# Side-chain preferences of a nanobody against a bacterial PadR-family protein

The target was a bacterial protein containing the N-terminal domain of the PadR transcription regulators, and the sequence used may represent a single domain.

Target sequence: MLTLKQDHSELVVLSVLAIGPSYGYAISKDIAARSDGHFKLSPSGMYPLLTKLEKNGLVTTGWEEVKAAGADPDSTGRRRKWYTLSDKGHKQLTKRIEHHRQVQSILDGFVMPSNQSAPESELANG

Starting nanobody: QVQLVESGGGLVQVGGSLRLSCVVSGSIYNIYLMGWYRQAPGKRREMVADILSVGITNYAGSVKGRFTISRDNAKKTSYLQMNNVKPEDTGVYYCRLRSGDPYWGQGTQVTVSS

Modelled complex:
């Protein structure tokens, strides 16, 4: 199991929310499932990150009542805090994805041994 | 204009099996969450299981290992397979979804008898 660095944790959380609104437990589960268990974002790391994203305007929050209609005000029941990617959040996600791809492309030019062949070896294939 | 139609409820004997279905109709897209809740007489409605469109499931501890939730995204349908049912599983089972706003079905009665 690997722990994501802050910037990657934010990118992953924003990407999860781009699919649709979600809540903390589900976000954590989605991350673990889509990474085949290789990445885990614990509640202690995830909730401060979600708070930061909200304060930065990238995520909006709302509450959902899970009880049936006809609610007593004192027993509005269990509420789940839902997180939704804002318009600013969508734009920021697109920007971060583009940046990530550019960084990966640049790094591949340095670290991929198959891409570091001598100049003539690729042309002599023919 | 969105409707959730539950089916498959009814009487089942202790230790038996039952499969609930919920079909969603109407103009609705990106159903990112589908699930089942239940309510026994005198108790509050409780989550039983839910499933995200990407296949992630979550179960109440009381049903884990006995119930299985699944969904068919193309048919906008969720299923709750209830195995090894117990008297405590008796109640009204409500289909639920989220596509932004939450939606609820009208409920289907499940009664576990000896």
């Amino acid at each position: 199991m690997l722990t994501l660095k802050q910037d990657h944790s934010e990118l992953v959380v924003l990407s999860v929310l781009a699919i649709g609104p979600s809540y903390g437990y589900a976000i954590s589960k989605d991350i673990a499932a889509r990474s085949d268990g290789h990445f885990k974002l614990s509640p202690s790391g995830m909730y401060p990150l979600l708070t930061k994203l909200e304060k930065n305007g990238l995520v909006t929050t709302g509450w959902e009542e899970v009880k049936a209609a006809g609610a007593d005000p004192d027993s509005t029941g269990r509420r789940r805090k839902w997180y939704t990617l804002s318009d600013k959040g969508h734009k920021q996600l697109t920007k971060r994805i583009e940046h990530h791809r550019q960084v990966q492309s640049i790094l591949d030019g340095f670290v991929m041994p198959s891409n570091q062949s001598a100049p003539e070896s690729e042309l002599a294939n023919g | 204009q969105v409707q959730l139609v539950e089916s498959g409820g009814g009487l089942v004997q202790v230790g038996g099996s039952l499969r609930l279905s919920c079909v969603v109709s109407g103009s609705i897209y990106n159903i990112y969450l589908m699930g089942w809740y239940r309510q026994a007489p005198g108790k509050r409605r409780e989550m039983v299981a839910d499933i995200l469109s990407v296949g992630i499931t979550n179960y109440a501890g009381s049903v884990k290992g006995r119930f299985t939730i699944s969904r068919d995204n193309a048919k906008k349908t969720s299923y709750l397979q209830m195995n090894n049912v117990k008297p405590e599983d008796t109640g009204v089972y409500y289909c639920r979804l989220r596509s932004g706003d939450p939606y609820w079905g009208q409920g289907t009665q499940v009664t576990v008898s000896s």

Residues are numbered sequentially along each chain, without an antibody numbering scheme. The site comprised a helical surface (target V16, I19, Y25, A26, K29, D30, A33 and R34), strand residues (E64, R80 and W82), and loops (G20 to Y23, E65 to A69, and R78).

In the starting design, the nanobody's CDR1 lay against target P21 and W82, while CDR2 reached target K29, D30 and R80. CDR3 formed a salt bridge with target E64, and the framework rested on target V66 and A68.

All structures and outcomes described here are plausible predictions from a model, and none has been verified by experiment. Each design was made from, and compared with, the best one so far, called the parent. Changes always refer to nanobody residues.

## CDR1 and CDR2 on the target's helices and loops

The first design, Y32D+L33I in CDR1, ranked worse than the parent. Y32 had rested on target P21 and W82, and L33 on W82, but the variant could not be placed with confidence. Aspartate offers little nonpolar surface to a proline or tryptophan, so losing the ring was a plausible cause. The starting design remained the parent.

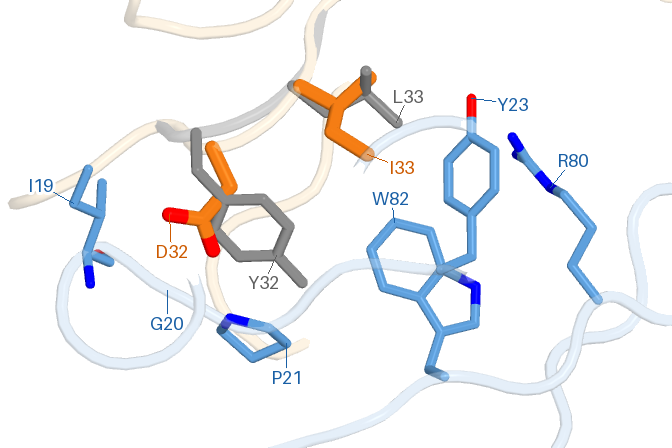
Y32D+L33I overlaid on the parent's pose near target P21 and W82, with old side chains gray, new ones orange and target residues blue. These views use one predicted model apiece and draw its polar contacts as dashes; only those that persist from model to model count as bonds in the text.

V54Y+N58Y, both in CDR2, was predicted to impair binding. V54 had only grazed target I19 and D30, and N58 had made similarly light contact with target Y23. Large rings might have filled these gaps, but no reliable arrangement emerged, perhaps because one or both lacked room.

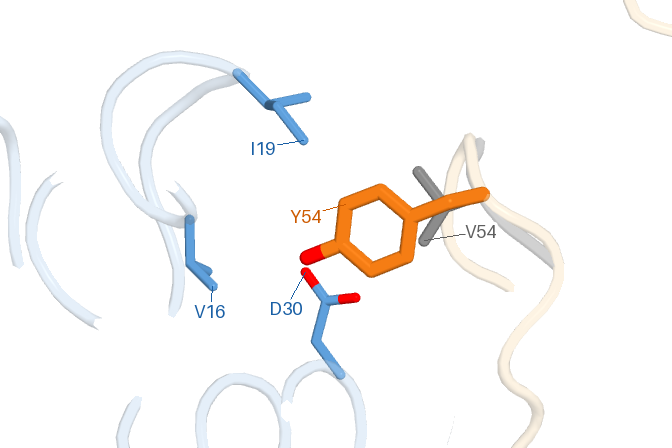
V54Y superimposed on the parent's pose beside target V16, I19 and D30.

L33I+V54N, spanning CDR1 and CDR2, ranked better and became the parent. I33 kept the contact with target W82 and added packing against S22 and Y23. N54 replaced valine's marginal contact with a hydrogen bond to target D30, a natural pairing of amide and carboxylate. The nanobody also shifted, moving its Y32 off target P21 and onto V16, I19 and G20. Neither change could be credited alone, although the presence of L33I here suggested that Y32D had been the liability in the first design.

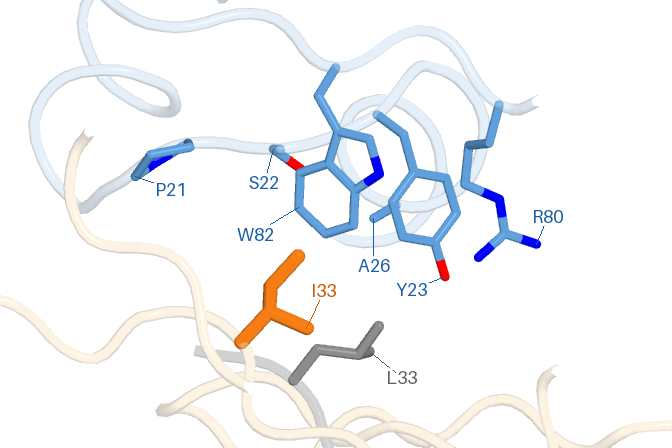
L33I among target S22, Y23 and W82.

With D50S+I56L in CDR2, the design ranked far worse. In the parent, D50 formed a salt bridge with target R80 and both packed against and hydrogen-bonded to target Y23, while I56 lay across target K29, D30 and A33. The model found no convincing placement for the variant. Serine lacks the charge needed for the bridge, and leucine branches differently from isoleucine, so either change could have mattered.

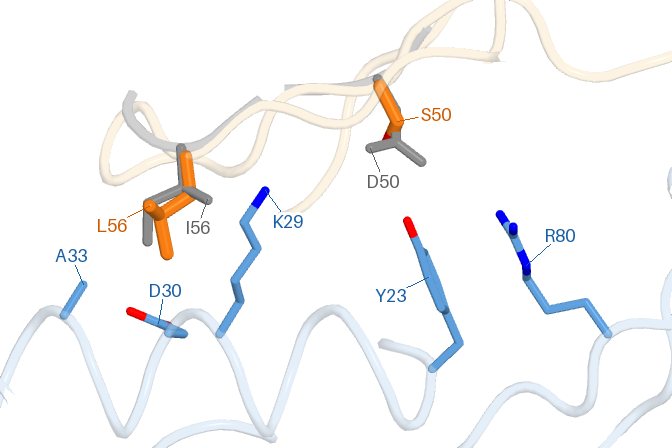
D50S+I56L laid onto the parent's pose, with target Y23, K29, D30, A33 and R80.

## CDR3 and CDR2 on either side of the site

I56V+G100R was predicted to impair binding severely. Valine removed a methyl group from the CDR2 side chain covering target K29, D30 and A33. In CDR3, arginine put bulk and charge where a flexible glycine had just brushed target P21 and T84. The resulting complex was too uncertain to show whether lost packing or crowding was responsible.

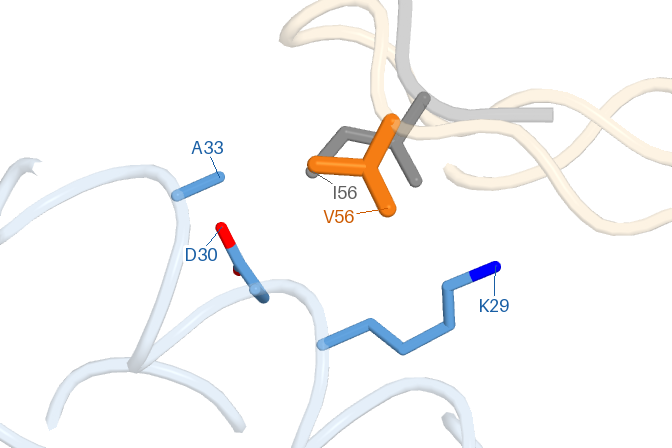
I56V beside target K29, D30 and A33.

Y32F+R98F also ranked far below the parent. Y32 now packed against target V16, I19, G20 and S22 and hydrogen-bonded to target D30, while R98 in CDR3 lay on target P21 and W82. No dependable pose was obtained. Phenylalanine removed the hydroxyl at one position and the charge at the other, suggesting that nonpolar packing alone was insufficient for at least one of them.

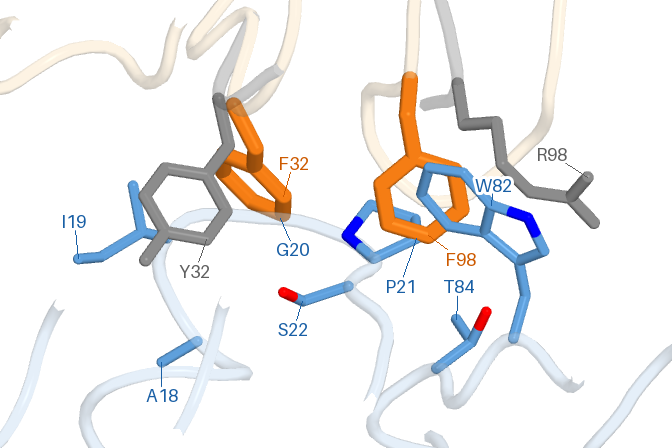
Y32F+R98F overlaid on the parent's pose near target I19, G20, P21, S22 and W82.

Combining I56V+R98Y gave a far worse ranking. The contacts of I56 with the target helix, and of R98 with target P21 and W82, gave way to an uncertain placement. A rigid tyrosine may have fitted less well than a flexible arginine, but the shortened side chain at position 56 was an equally possible cause.

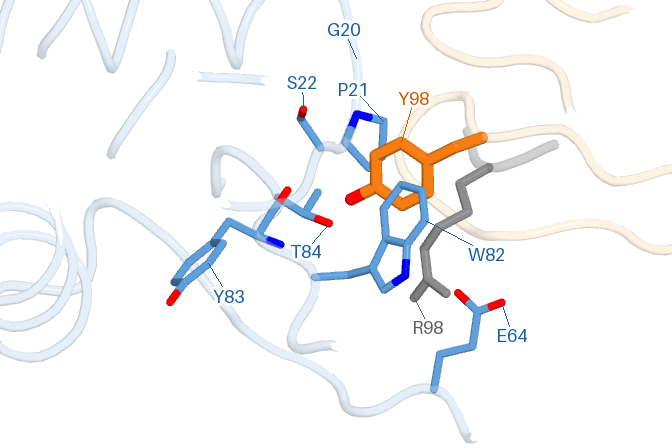
R98Y placed on the parent's pose near target P21, E64 and W82.

For L52H+R98W, the model predicted a large loss of binding. L52 in CDR2 had packed against target D30. Histidine could in principle hydrogen-bond to that acid, and tryptophan at position 98 could stack on target P21 or W82, yet no credible complex formed. All three aromatic replacements for R98 had thus appeared in poorer designs, though always alongside another change.

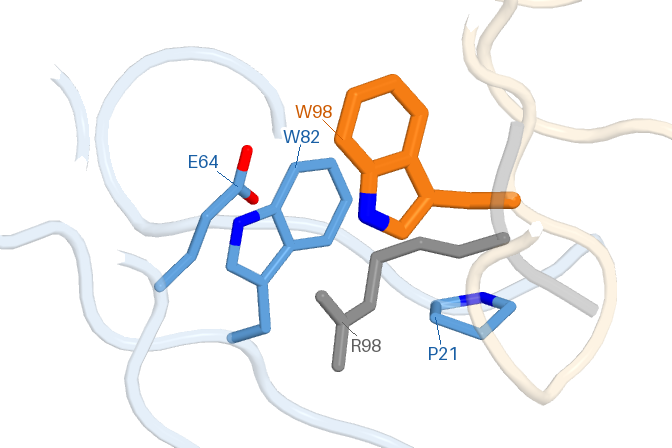
R98W superimposed on the parent's pose beside target P21, E64 and W82.

N58L+R96K ranked far better and was carried forward as the parent. In CDR2, N58 had hydrogen-bonded to target Y23 and K29 and touched Y25. Leucine gave up those bonds and packed against target Y25, A26 and K29, whose ring, methyl group and aliphatic stem can form a nonpolar patch.

In CDR3, K96 preserved the packing and salt bridge that arginine had made with target E64. Within the framework, Y37 switched its hydrogen bond from target E64 to R80, and W104 regained contact with target V66. Better packing at position 58 was an attractive explanation, but the rearrangement around position 96 may also have contributed.

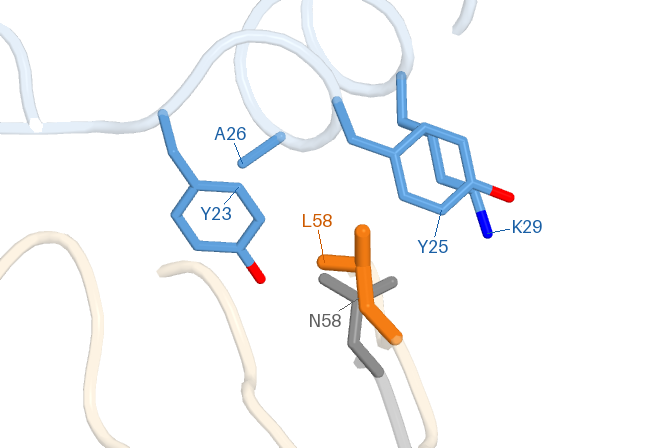
N58L among target Y23, Y25, A26 and K29.

## The surroundings of target D30 and E64

Applied to this parent, Y32F+R98I was predicted to impair binding greatly. R98 by then formed a salt bridge with target E64 as well as lying on P21 and W82. Isoleucine could not supply that charge, nor could F32 reproduce tyrosine's hydrogen bond to target D30. These losses may explain why the nanobody no longer docked with confidence.

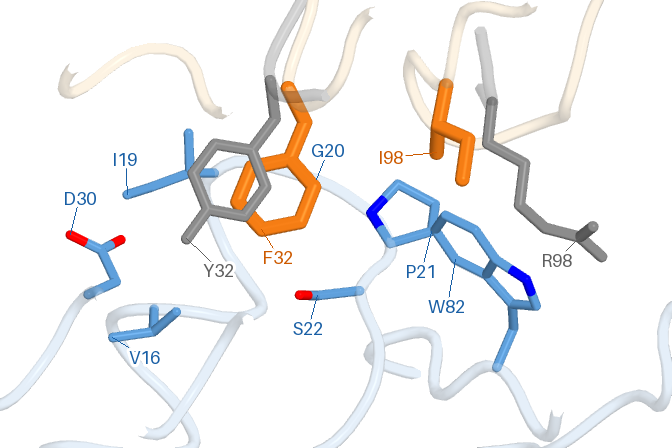
Y32F+R98I laid onto the parent's pose near target I19, P21, D30 and W82.

The CDR2 pair L52I+L58D ranked far worse. Isoleucine altered the shape of the residue resting on target D30, while aspartate introduced a charge against the patch formed by target Y25, A26 and K29. No trustworthy pose resulted. Despite the nearby lysine, the cost of burying a carboxylate seemed a likely contributor.

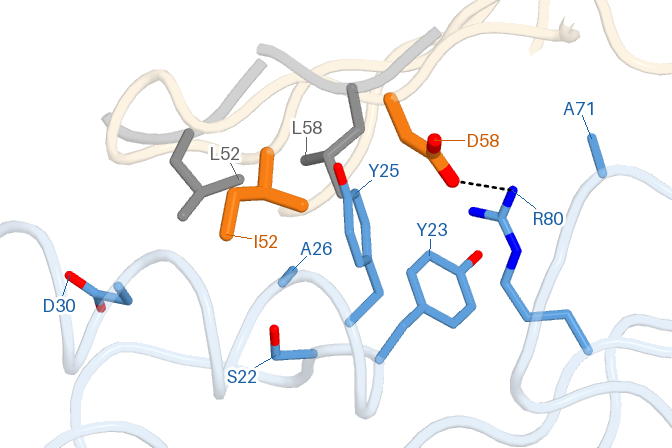
L52I+L58D with target Y23, Y25, A26 and D30.

Y32N+L58F likewise fell far below the parent in rank. Asparagine remained polar but was probably too short to cover target V16, I19, G20 and S22 while reaching D30. Phenylalanine remained nonpolar but may have been too large for leucine's place beside target Y25, A26 and K29. With the binding mode unresolved, both explanations were tentative.

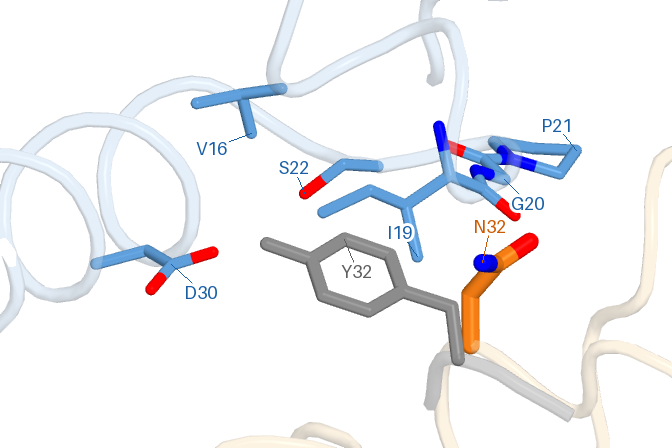
Y32N overlaid on the parent's pose near target V16, I19, G20, S22 and D30.

D50S+I56L, repeated on the newer parent, again ranked far worse. D50 still engaged target Y23 and R80, I56 still covered target K29, D30 and A33, and replacing them again left the complex ill-defined. The intervening changes at positions 58 and 96 evidently did not compensate.

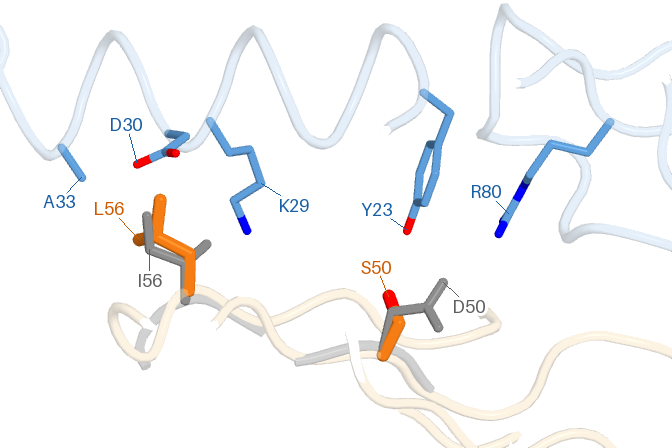
D50S+I56L on the newer parent's pose, with target Y23, K29, D30, A33 and R80.

A large predicted loss of binding followed Y32D+L52Y. Both original residues contacted target D30, Y32 by a hydrogen bond and L52 by packing. The variant had no secure placement, possibly because aspartate removed the ring's packing and brought a like charge toward D30. The larger tyrosine at position 52 could also have crowded the helix.

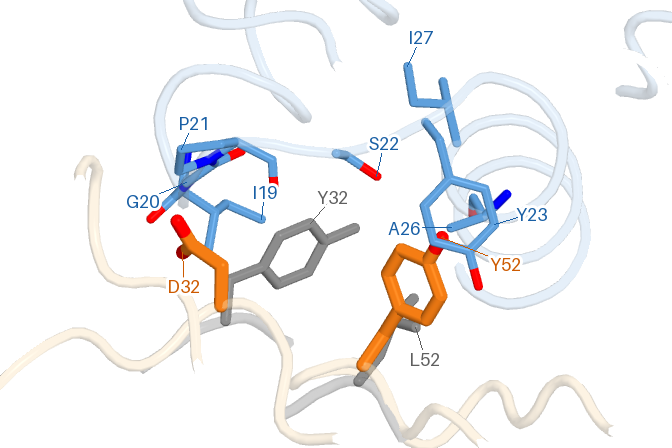
Y32D+L52Y superimposed on the parent's pose near target I19, S22, Y23 and A26.

L58Y+K96R ranked far worse, with no confidently modelled complex. Arginine at position 96 had bridged to target E64 in earlier parents, much as lysine did here. Suspicion therefore fell mainly on the tyrosine that replaced leucine against target Y25, A26 and K29. This agreed with the other designs carrying a ring at position 58, although none isolated it.

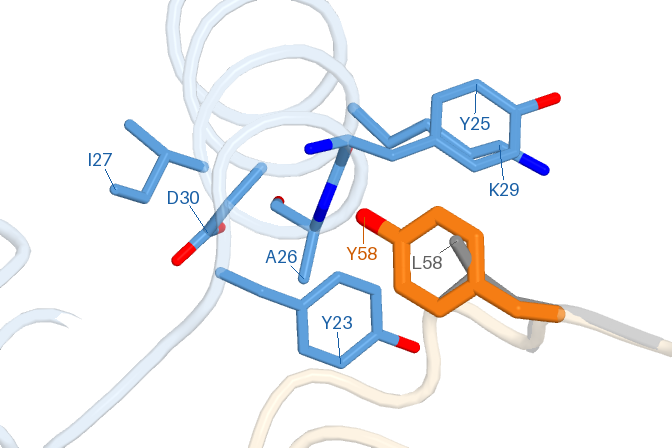
L58Y placed on the parent's pose beside target Y25, A26 and K29.

## Contacts around target I19 and P21

S53F+G100I was predicted to impair binding. In CDR2, phenylalanine turned serine's glancing contact with target I19 into fuller packing, while I100 in CDR3 only skimmed target P21, as glycine had. The contacts did not explain the decline, and the added hydrophobic surface brought no net benefit.

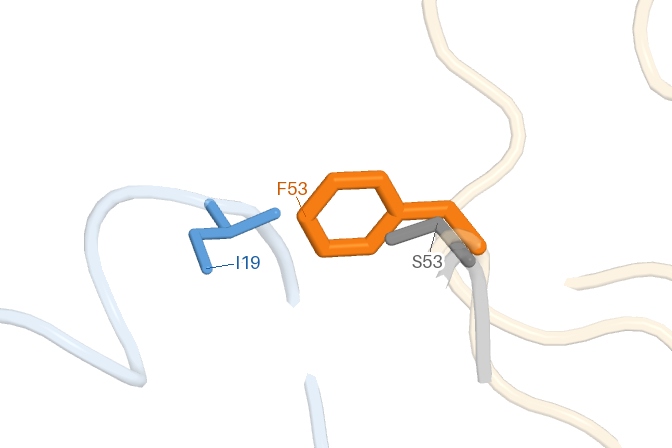
S53F beside target I19.

With Y32V+T57Q, the ranking dropped sharply. V32 still touched target I19 and G20 but lost tyrosine's packing on V16 and S22 and its hydrogen bond to D30. The backbone of T57 in CDR2 had hydrogen-bonded to target K29, whereas Q57 made no persistent contact.

Elsewhere, the nanobody's N30 gained a hydrogen bond to the backbone of target I19. However, its I33 left target S22, its R44 lost a hydrogen bond to the backbone of target R78, and its K96 stopped packing on target E64 and approached the like-charged R80. The two changes thus appeared to unsettle the interface well beyond their own positions.

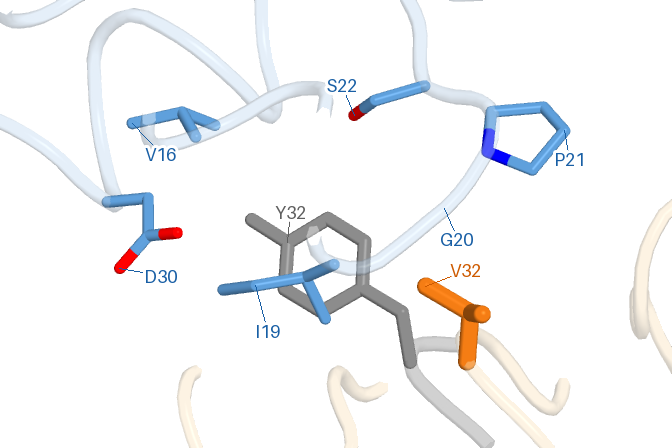
Y32V among target V16, I19, G20, S22 and D30.

D50I+R98V ranked far worse than the parent. Nonpolar side chains replaced both the aspartate that engaged target Y23 and R80 and the arginine that engaged target P21, E64 and W82. The model could not settle on a pose, consistent with the loss of charge pairing on the target's strands.

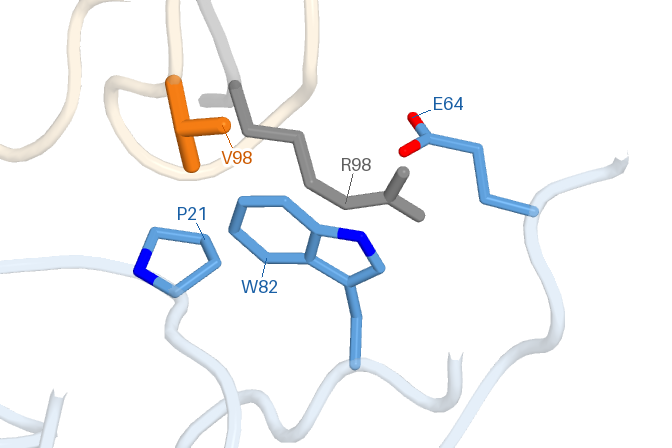
R98V overlaid on the parent's pose near target P21, E64 and W82.

Y32R+N54T was predicted to weaken binding considerably. Both Y32 and N54 had hydrogen-bonded to target D30. Arginine might have paired with that acid, and threonine can donate a hydrogen bond, but no reliable complex was predicted. The flat ring against target V16, I19 and G20, the reach of asparagine, or both were probably missed.

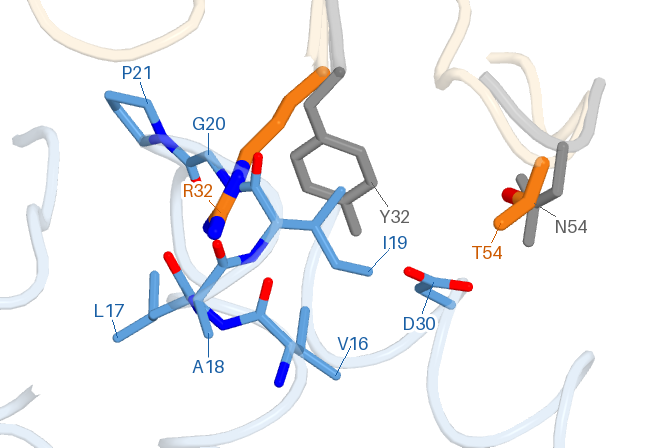
Y32R+N54T laid onto the parent's pose near target V16, I19, G20 and D30.

## What the target favored in a binder

The best design carried L33I+V54N+N58L+R96K. It ranked far better than the starting nanobody, and its interface was predicted with confidence.

Final nanobody: QVQLVESGGGLVQVGGSLRLSCVVSGSIYNIYIMGWYRQAPGKRREMVADILSNGITLYAGSVKGRFTISRDNAKKTSYLQMNNVKPEDTGVYYCKLRSGDPYWGQGTQVTVSS

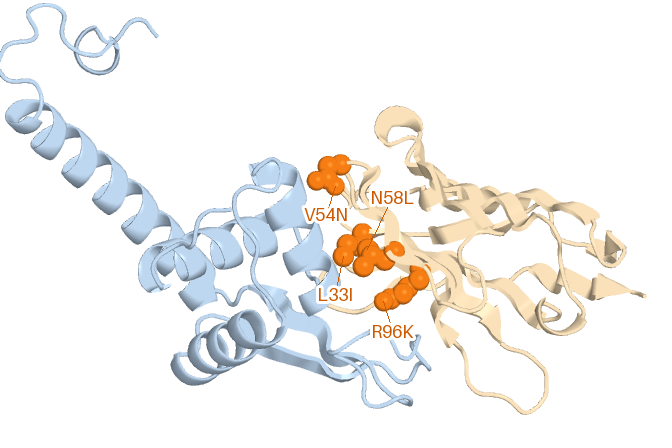
The final complex, with the target pale blue, the nanobody pale orange and side chains that differ from the start shown as orange spheres.

On the target's helical surface, the predictions favored tyrosine at nanobody position 32, combining ring packing near target V16 and I19 with a hydrogen bond to D30, and asparagine at position 54 as a further partner for that acid. Medium-sized aliphatic residues covered the surroundings: L52 on target D30, I56 on target K29, D30 and A33, and L58 on target Y25, A26 and K29. I33 supplied similar packing against target S22 and W82.

On the strands, the predictions favored complementary charges, with the nanobody's D50 facing target R80 and its K96 and R98 facing target E64. Framework residues Y37, R44 to M47 and W104, which were never varied, held the target loop from E65 to K67 and the nearby R78 and R80.

The predictions argued against replacing Y32, neutralizing D50 or R98, and putting a ring or an acid at position 58. They also gave no support to reshaping L52 or I56, or to adding bulk at positions 53 and 100. Because every design altered two residues, these preferences were firmer for the combinations than for any single change.